# Antibody substitutions against a YheU family protein

Target, a YheU family protein from Pseudobdellovibrionaceae: MNEEVKPPVEIPQEDLSADAIEGIIEAFILREGTDYGSVEVSLSAKKEQIRKQLARKDIKIVFDFASESVTLMTKAEWQKLQRLSQT

Starting antibody Fv, numbered sequentially along each chain: VH: EVQLVESGGGLVQPGGSLRLSCVASGLNINDYRTSWVRQAPGKGLEWVSAIIPIVDYTYYSDSVKGRFTISRDSSMNTLYLQMDSLRVEDTAVYFCARGQNGISPGANFRSNGLEYWGQGTLVTVSS VL: QSVVTQPPSVSAAPGQKVTISCSGGSFDFDKDSVSWYQQLPGTAPKLLIYDNNKRPSGIPDRFSGSKSGTSATLDITGLQTGDEADYYCGTYDSSRRSGVFGGGTKLTVL

Predicted starting complex, target first:
């Protein structure tokens, strides 16, 4: 049985299908919304930047049980989140 | 083509057990949140349970908590609903239904509409 | 019992408009989307509206949804006899960590 309250967890990108990774990238960009809606080339460049950051492990895929959502965060943001969760 | 096929329904006595299966094709179950929804004869839809398989996070309605267990077998691309301590009020057609968005194409799982539904499997709990 | 309220039935003539309401009392609709489902007799539900007001591919634009405060609506215009069905709203109750459906609305086209 799953316990209801857990700290956020990292999802290793290798556990996800390529289609799932693409969907996460698109959802993250769309959630940030208004920045890219006016520049189509910027959208393509944002996707490629995120792909490179994932490949380098500079970005983490994280599931947050409190919000029941998946997001991307930088390694630094992840570490800060881990410290805050402990307090 | 995405398909979900439920099976395992049948007639069972109160206090008995059944295991329902939801076999997926055209998708990898690990990528999506999937729900069980039931409908008693002549009644409305009732949400029962859900799973986010990649993190093994499960949800249960209050009416089934402690009696039903949702689980997965990724090698068979299948979800299960183990139903124990069955009651007459559990009599229903049970559907499995997949959220339209995968692992976060929309930011969070609780915003998913249920886009793909199976045909349902009938569970009758009667002495 | 559903904590999400829908009228038990609505009716209108062919070609007319009908509005089906869905209210969740004290739900925090700021953070949780509403979806709408059509169920024809003897069939599985079909998704009509997701994310409050979006249509999946293949759903005609005479079906539209909106959400305001603690309530949501499904509007159906240009009613056809094939629209006779049960209609359900669905959402998420974060306090119970549970999906929830409205009680359903039977639409009759007279």
């Amino acid at each position: 049985m799953n316990e209801e309250v857990k700290p956020p967890v990292e999802i290793p990108q290798e556990d996800l299908s390529a289609d799932a990774i693409e969907g996460i990238i698109e959802a993250f960009i769309l959630r940030e919304g208004t920045d890219y809606g006016s520049v189509e080339v910027s959208l393509s460049a944002k996707k490629e930047q995120i792909r490179k950051q994932l490949a380098r492990k500079d970005i983490k895929i994280v599931f947050d049980f409190a919000s029941e959502s998946v997001t991307l965060m930088t390694k630094a943001e992840w570490q800060k989140l881990q410290r805050l969760s402990q307090t | 083509e995405v398909q979900l096929v439920e099976s395992g329904g049948g007639l069972v006595q109160p206090g008995g057990s059944l295991r329902l299966s939801c076999v997926a094709s055209g998708l990898n179950i690990n990528d999506y949140r999937t729900s069980w929804v039931r409908q008693a004869p002549g009644k409305g839809l009732e949400w029962v349970s859900a799973i986010i398989p990649i993190v093994d996070y499960t949800y249960y309605s209050d009416s089934v908590k402690g009696r039903f267990t949702i689980s997965r077998d990724s090698s068979m691309n299948t979800l299960y609903l183990q139903m124990d301590s069955l009651r007459v009020e559990d009599t229903a057609v049970y559907f499995c239904a997949r959220g339209q968005n995968g692992i976060s194409p929309g930011a969070n799982f609780r915003s998913n509409g249920l886009e793909y539904w199976g045909q349902g499997t009938l569970v009758t709990v009667s002495s | 019992q559903s904590v999400v309220t829908q009228p038990p039935s609505v009716s209108a003539a062919p070609g007319q408009k009908v509005t089906i309401s869905c209210s969740g009392g004290s739900f925090d609709f700021d953070k949780d989307s509403v979806s709408w489902y059509q169920q024809l007799p003897g069939t599985a539900p079909k998704l009509l509206i997701y994310d409050n007001n979006k249509r999946p591919s293949g759903i005609p634009d005479r079906f539209s949804g909106s959400k305001s405060g603690t309530s949501a609506t499904l509007d159906i215009t240009g009613l056809q006899t094939g629209d006779e069905a049960d209609y359900y709203c669905g959402t998420y109750d974060s306090s119970r960590r549970s999906g929830v459906f409205g009680g359903g609305t039977k639409l009759t086209v007279l």

All structures and binding outcomes here are computed predictions, untested by experiment.

1. Q: Heavy-chain Tyr57, in CDR-H2, lies against target Phe63, Phe65 and Glu68. Might changing Tyr57 to Phe weaken predicted binding relative to the parent, the best design so far?

A: Not weaker, just about equivalent by prediction, so the parent stays. Phe57 touches only target Phe65. The hydroxyl and the lost contacts seem to matter little while an aromatic ring remains.

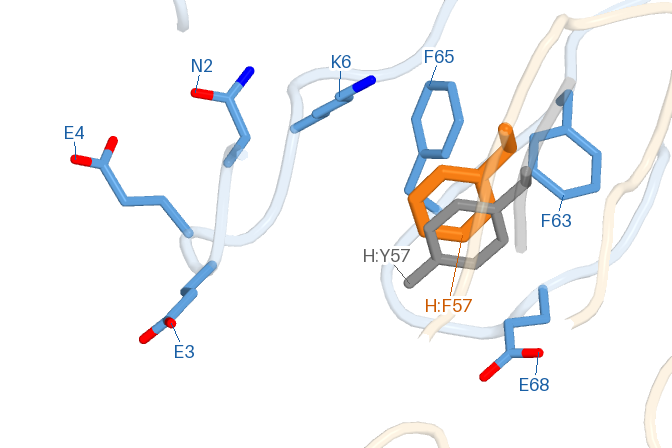
Heavy-chain Tyr57 to Phe, with the old side chain gray, the new one orange, and target residues including Phe63, Phe65 and Glu68 blue. Throughout, dashed lines are the polar contacts of just the one model drawn; the text goes by what most predictions agree on, which may be fewer bonds.

2. Q: Heavy-chain Ile54, in CDR-H2, contacts target Ile11, Asp15 and Leu16. Would the Ile54 to Val variant be predicted to bind less well than the parent?

A: No, better binding is predicted, and it becomes the parent. Val54 keeps target Ile11 and Leu16 but leaves Asp15, whose backbone gains a hydrogen bond from heavy-chain Asn30. The shorter side chain may let the neighboring loop settle closer.

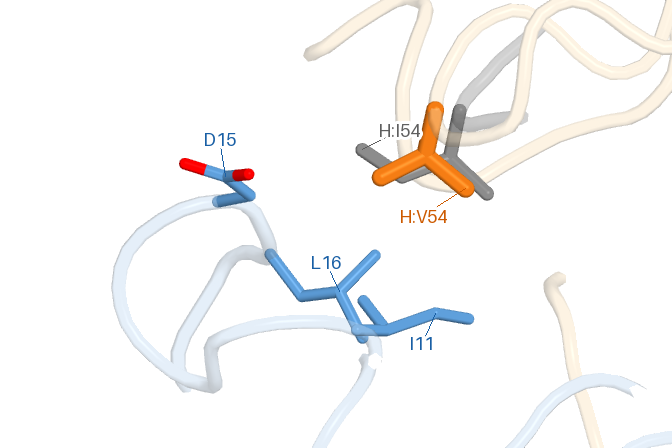
Heavy-chain Ile54 to Val, with target Ile11, Asp15 and Leu16.

3. Q: Heavy-chain Ile52, in CDR-H2, rests on target Phe63. What is the verdict on Ile52 to Glu: tighter, looser or the same predicted binding?

A: Far looser, as modelled, and the substitution is dropped. The variant cannot be placed reliably on the target, so its contacts are unknown. Burying a carboxylate against a phenyl ring is probably costly.

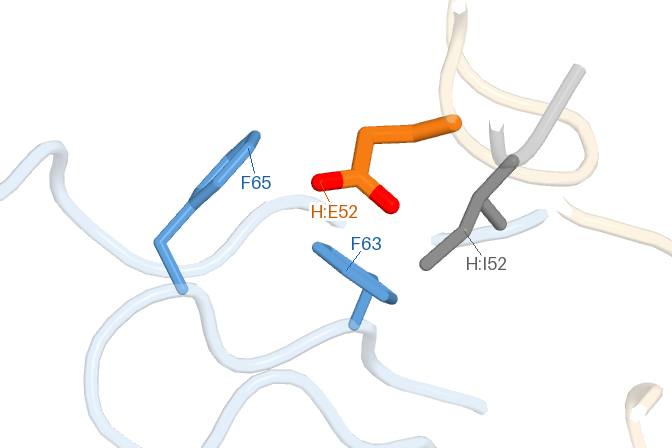
Heavy-chain Ile52 to Glu, with target Phe63 and Phe65.

4. Q: Heavy-chain Gly102, in CDR-H3, makes no consistent contact with the target. For predicted binding, is Gly102 to Phe an upgrade or a downgrade?

A: A predicted upgrade, and it is carried forward. The new ring reaches target Phe63 and Val70, while light-chain Arg97 loses its salt bridge to target Glu68. The gain could come from covering nonpolar surface or from replacing a flexible glycine.

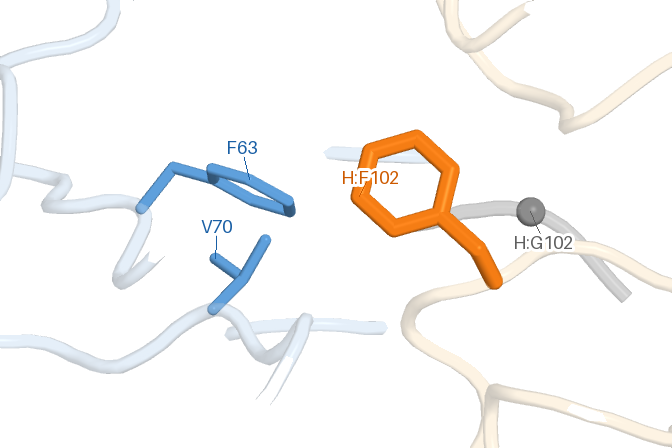
Heavy-chain Gly102 to Phe, with target Phe63 and Val70 and the old binder overlaid on the new pose.

5. Q: In CDR-H2, heavy-chain Val55 sits among target Val9, Ile11, Phe63 and Phe65, and heavy-chain Asp56 grazes target Lys6. Might Val55 to Ile together with Asp56 to Met weaken predicted binding?

A: Yes, a weaker binder is predicted, and the parent stays. Ile55 keeps the same partners, and Met56 finds no lasting one. Heavy-chain Val54 gains target Asp15 and heavy-chain Phe102 gains target Ile11, but heavy-chain Tyr57 and Tyr59 stop packing against target Glu68. Either extra bulk or the lost charge could be responsible.

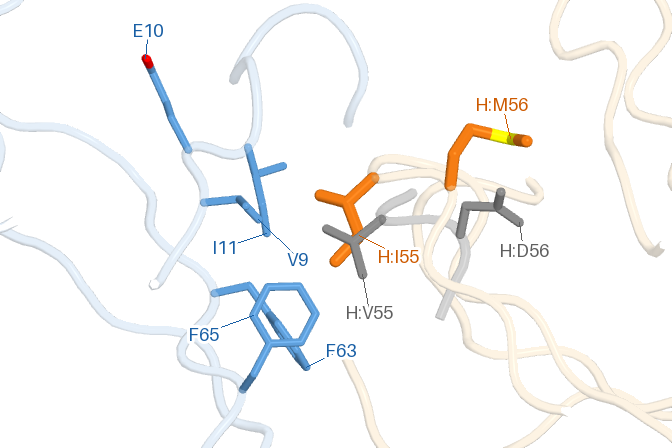
Heavy-chain Val55 to Ile and Asp56 to Met, with target Val9, Glu10, Ile11, Phe63 and Phe65.

6. Q: The parent's heavy-chain Ile52 still contacts target Phe63. Would weaker binding be expected from Ile52 to Thr?

A: Yes, much weaker binding is predicted, so Ile52 stays. No dependable pose emerges. Threonine is branched like isoleucine but smaller and polar. Taken with the glutamate result, this suggests that target Phe63 needs a substantial nonpolar partner here.

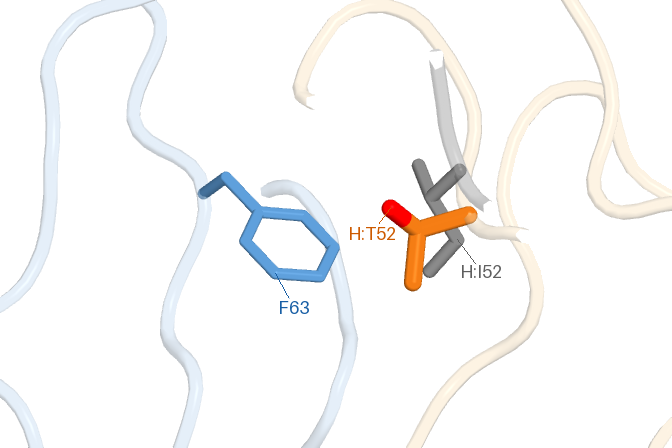
Heavy-chain Ile52 to Thr, with target Phe63.

7. Q: Heavy-chain Arg110, in CDR-H3, leans on target Glu68. What is the computed verdict on Arg110 to Lys: tighter, looser or the same?

A: About the same predicted binding, and the parent is kept. Lys110 retains the positive charge but has no persistent target contact, so the arginine's contact appears to contribute little.

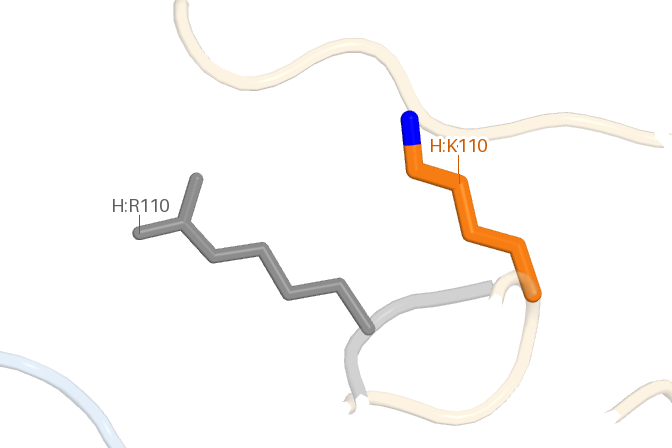
Heavy-chain Arg110 to Lys, with the old binder overlaid on the new pose and no target residue near enough to draw.

8. Q: Heavy-chain Asp31, in CDR-H1, hydrogen-bonds to the side chain and backbone of target Ser17 and touches target Ala20. Heavy-chain Val55 contacts target Val9, Ile11, Phe63 and Phe65. Is Asp31 to Phe with Val55 to Gln an upgrade or a downgrade?

A: A large predicted downgrade, and neither is kept. The model gives no trustworthy pose. Phenylalanine cannot make aspartate's side-chain hydrogen bonds, and glutamine brings a polar amide to a hydrophobic patch. Either or both could account for the loss.

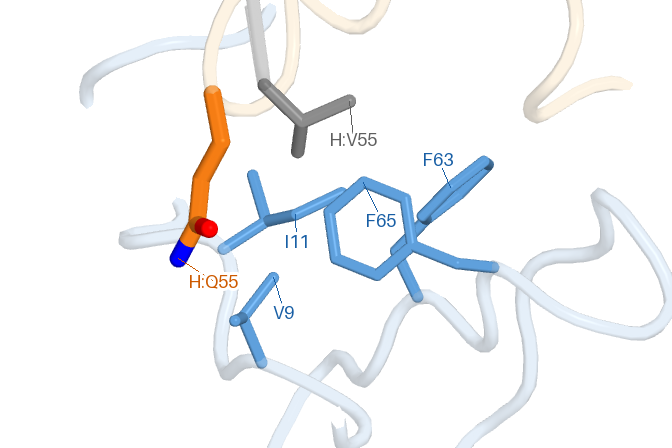
Heavy-chain Val55 to Gln, overlaid on the parent's pose, with target Val9, Ile11, Phe63 and Phe65.

9. Q: Heavy-chain Asn30, in CDR-H1, hydrogen-bonds to the backbone of target Asp15. Might Asn30 to Asp weaken modelled binding?

A: Yes, far weaker by prediction, so Asn30 stays. Asp30 only brushes target Asp15 and Leu16, and heavy-chain Ile103 loses target Val70. Aspartate has no amide to donate a hydrogen bond, and its charge may be repelled by target Asp15.

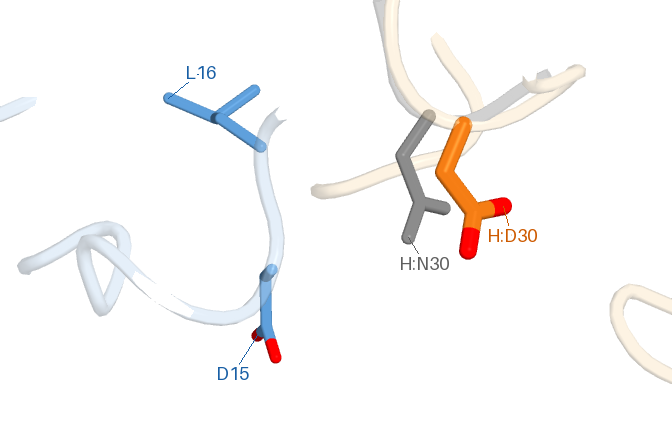
Heavy-chain Asn30 to Asp, with target Asp15 and Leu16.

10. Q: Starting again from heavy-chain Asn30 and its bond to the target Asp15 backbone, would the Asn30 to His variant be expected to bind less well?

A: Yes, weaker binding is predicted, and the parent stands. His30 hydrogen-bonds to the backbones of target Asp15 and Ser17. Heavy-chain Asp31 trades target Ala20 for Leu16, and heavy-chain Val54 trades target Ile11 for Asp15. Retaining a donor may explain why histidine costs less than aspartate, while its bulk seems to displace its neighbors.

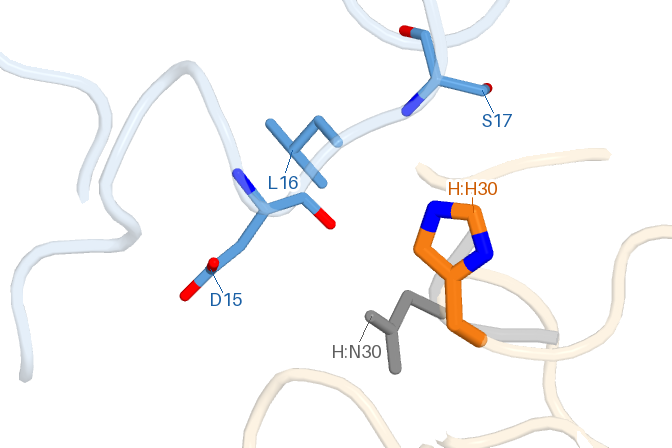
Heavy-chain Asn30 to His, with target Asp15, Leu16 and Ser17.

11. Q: Heavy-chain Phe102 covers target Phe63 and Val70. What is the computed verdict on Phe102 to Ala: tighter, looser or the same?

A: About the same in the model, and Phe102 remains. Ala102 makes no stable target contact, so the ring's packing does not readily explain step 4. Both residues may instead help by making the loop less flexible than glycine does.

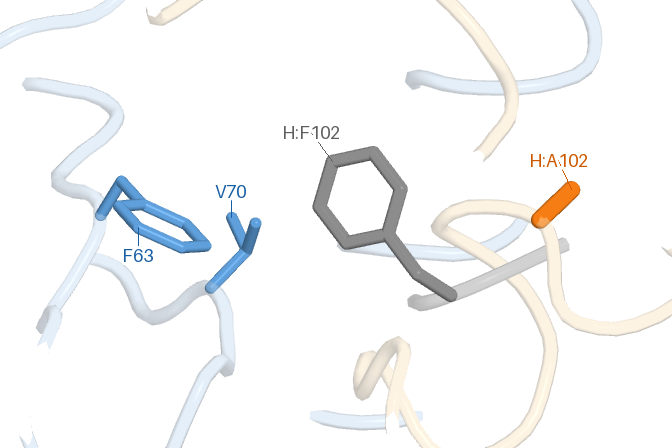
Heavy-chain Phe102 to Ala, with target Phe63 and Val70.

12. Q: In CDR-H3, heavy-chain Ile103 contacts target Ala20, Ile24 and Val70, while heavy-chain Asn112 has no regular target partner. Is Ile103 to Ser with Asn112 to Leu an upgrade or a downgrade?

A: A predicted upgrade, and both enter the parent. The pose shifts: Ser103 skims target Asp19, Ala20 and Gly23, and Leu112 has no steady contact. Heavy-chain Phe102 now also reaches target Leu16 and Ile24, and the backbone of heavy-chain Gly106 hydrogen-bonds to target Arg31. The smaller serine may make room for the ring, but neither substitution is tested alone.

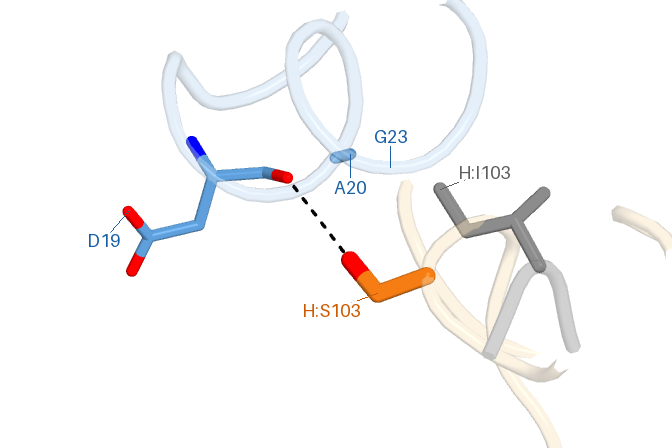
Heavy-chain Ile103 to Ser, with target Asp19, Ala20 and Gly23 and the old binder overlaid on the new pose.

13. Q: Heavy-chain Arg33, in CDR-H1, forms a salt bridge with target Glu68, and heavy-chain Ser103 lightly touches target Asp19, Ala20 and Gly23. Might Arg33 to Tyr with Ser103 to Arg weaken predicted binding?

A: Yes, a far weaker binder is predicted, and both are dropped. Tyr33 has no consistent target contact. Arg103 pairs with target Asp19 and lies on Gly23, while heavy-chain Arg110 and light-chain Arg97 form salt bridges to target Glu68. However, heavy-chain Gly106, Ala107 and Asn108 lose their respective contacts with target Arg31, Val70 and Ser69. The new charge pairs apparently cannot offset these losses, though the blame cannot be divided between the substitutions.

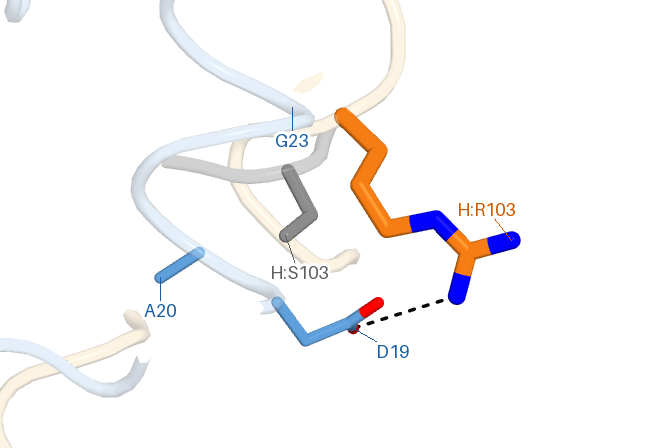
Heavy-chain Ser103 to Arg, with target Asp19, Ala20 and Gly23.

14. Q: Heavy-chain Tyr57 lies against target Phe63 and Phe65, and heavy-chain Ala107, in CDR-H3, shares a backbone hydrogen bond with target Val70. Would the variant with Tyr57 to Ala and Ala107 to Arg be predicted to bind less well?

A: Yes, weaker binding is expected, and the parent stays. Ala57 keeps only target Phe65, and Arg107 loses the backbone bond and just grazes target Arg31. Heavy-chain Asn28 and Gly106 lose hydrogen bonds to target Asp15 and Arg31, respectively, although light-chain Arg97 gains bonds to the backbones of target Phe65 and Ala66. Both the missing ring and the disturbed backbone pairing are plausible causes.

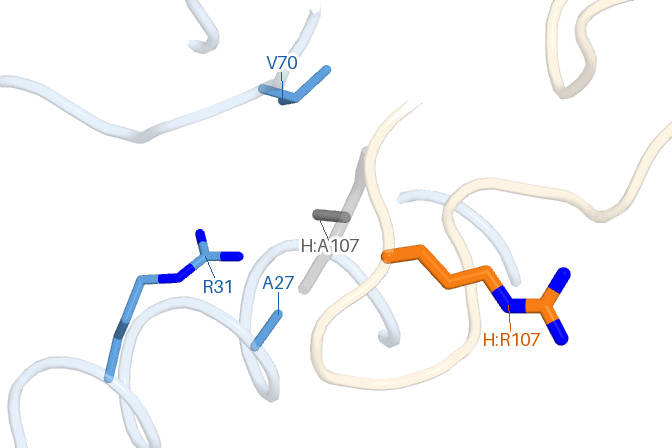
Heavy-chain Ala107 to Arg, with target Ala27, Arg31 and Val70.

15. Q: With heavy-chain Tyr57 still on target Phe63 and Phe65, what is the computed verdict on Tyr57 to Ile alone: tighter, looser or the same?

A: Far looser by prediction, so Tyr57 is kept. Ile57 touches the same residues, and light-chain Arg97 gains a salt bridge to target Glu68 and a hydrogen bond to the Phe65 backbone. Heavy-chain Gly106 loses target Arg31. Since phenylalanine is tolerated in an earlier parent, a flat ring may matter more than hydrophobicity alone. The contacts do not explain why isoleucine fares worse than the alanine-containing pair.

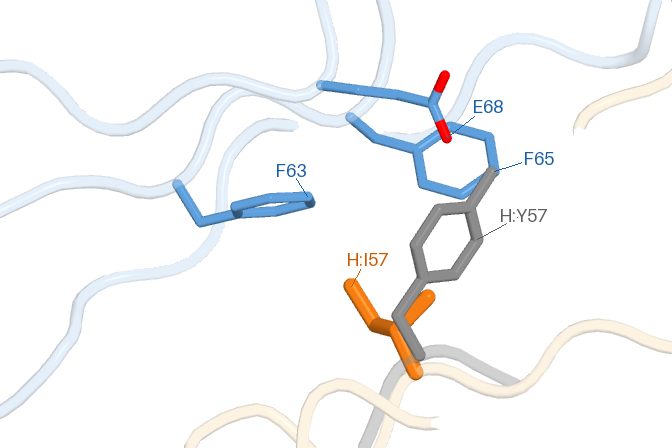
Heavy-chain Tyr57 to Ile, with target Phe63, Phe65 and Glu68.

The best design comes from step 12 and is predicted to bind far better than the start, with a confidently modelled interface. It carries heavy-chain Ile54 to Val, Gly102 to Phe, Ile103 to Ser and Asn112 to Leu.

Final sequence: VH: EVQLVESGGGLVQPGGSLRLSCVASGLNINDYRTSWVRQAPGKGLEWVSAIIPVVDYTYYSDSVKGRFTISRDSSMNTLYLQMDSLRVEDTAVYFCARGQNFSSPGANFRSLGLEYWGQGTLVTVSS VL: QSVVTQPPSVSAAPGQKVTISCSGGSFDFDKDSVSWYQQLPGTAPKLLIYDNNKRPSGIPDRFSGSKSGTSATLDITGLQTGDEADYYCGTYDSSRRSGVFGGGTKLTVL

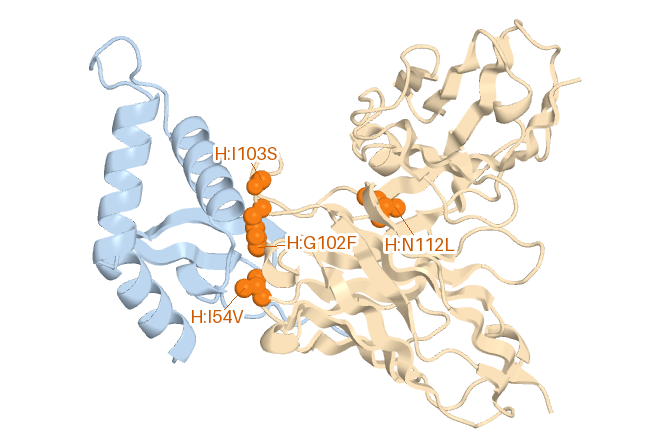
The final complex, with the target pale blue, the binder pale orange and side chains that differ from the start as orange spheres.

The predictions favor nonpolar cover for target Val9, Ile11, Leu16, Phe63 and Phe65, supplied by heavy-chain Ile52, compact valines at 54 and 55, and an aromatic ring at 57. Heavy-chain 102 does better with Phe than Gly. Alanine serves about as well before the pose shifts, but alongside Ser103 and Leu112 the ring spans target Ile11, Leu16, Ala20, Ile24, Phe63 and Val70.

Around this core, the predictions favor a small neutral donor at heavy-chain 30 for the target Asp15 backbone. The best design also keeps heavy-chain Asp31 on target Ser17, and surrounds target Glu68 with heavy-chain Arg33, heavy-chain Tyr59 and light-chain Tyr92. The backbones of heavy-chain Gly106, Ala107 and Phe109 bond to target Arg31, Val70 and Glu68, respectively.

In the heavy chain, the predictions disfavor polar residues at 52, Asp or His at 30, and Ile at 57. Substitutions at 31, 33, 55, 56 and 107, and Arg at 103, lose only as members of pairs, so those warnings are less certain. Added salt bridges or hydrogen bonds do not improve predicted binding by themselves when established contacts give way.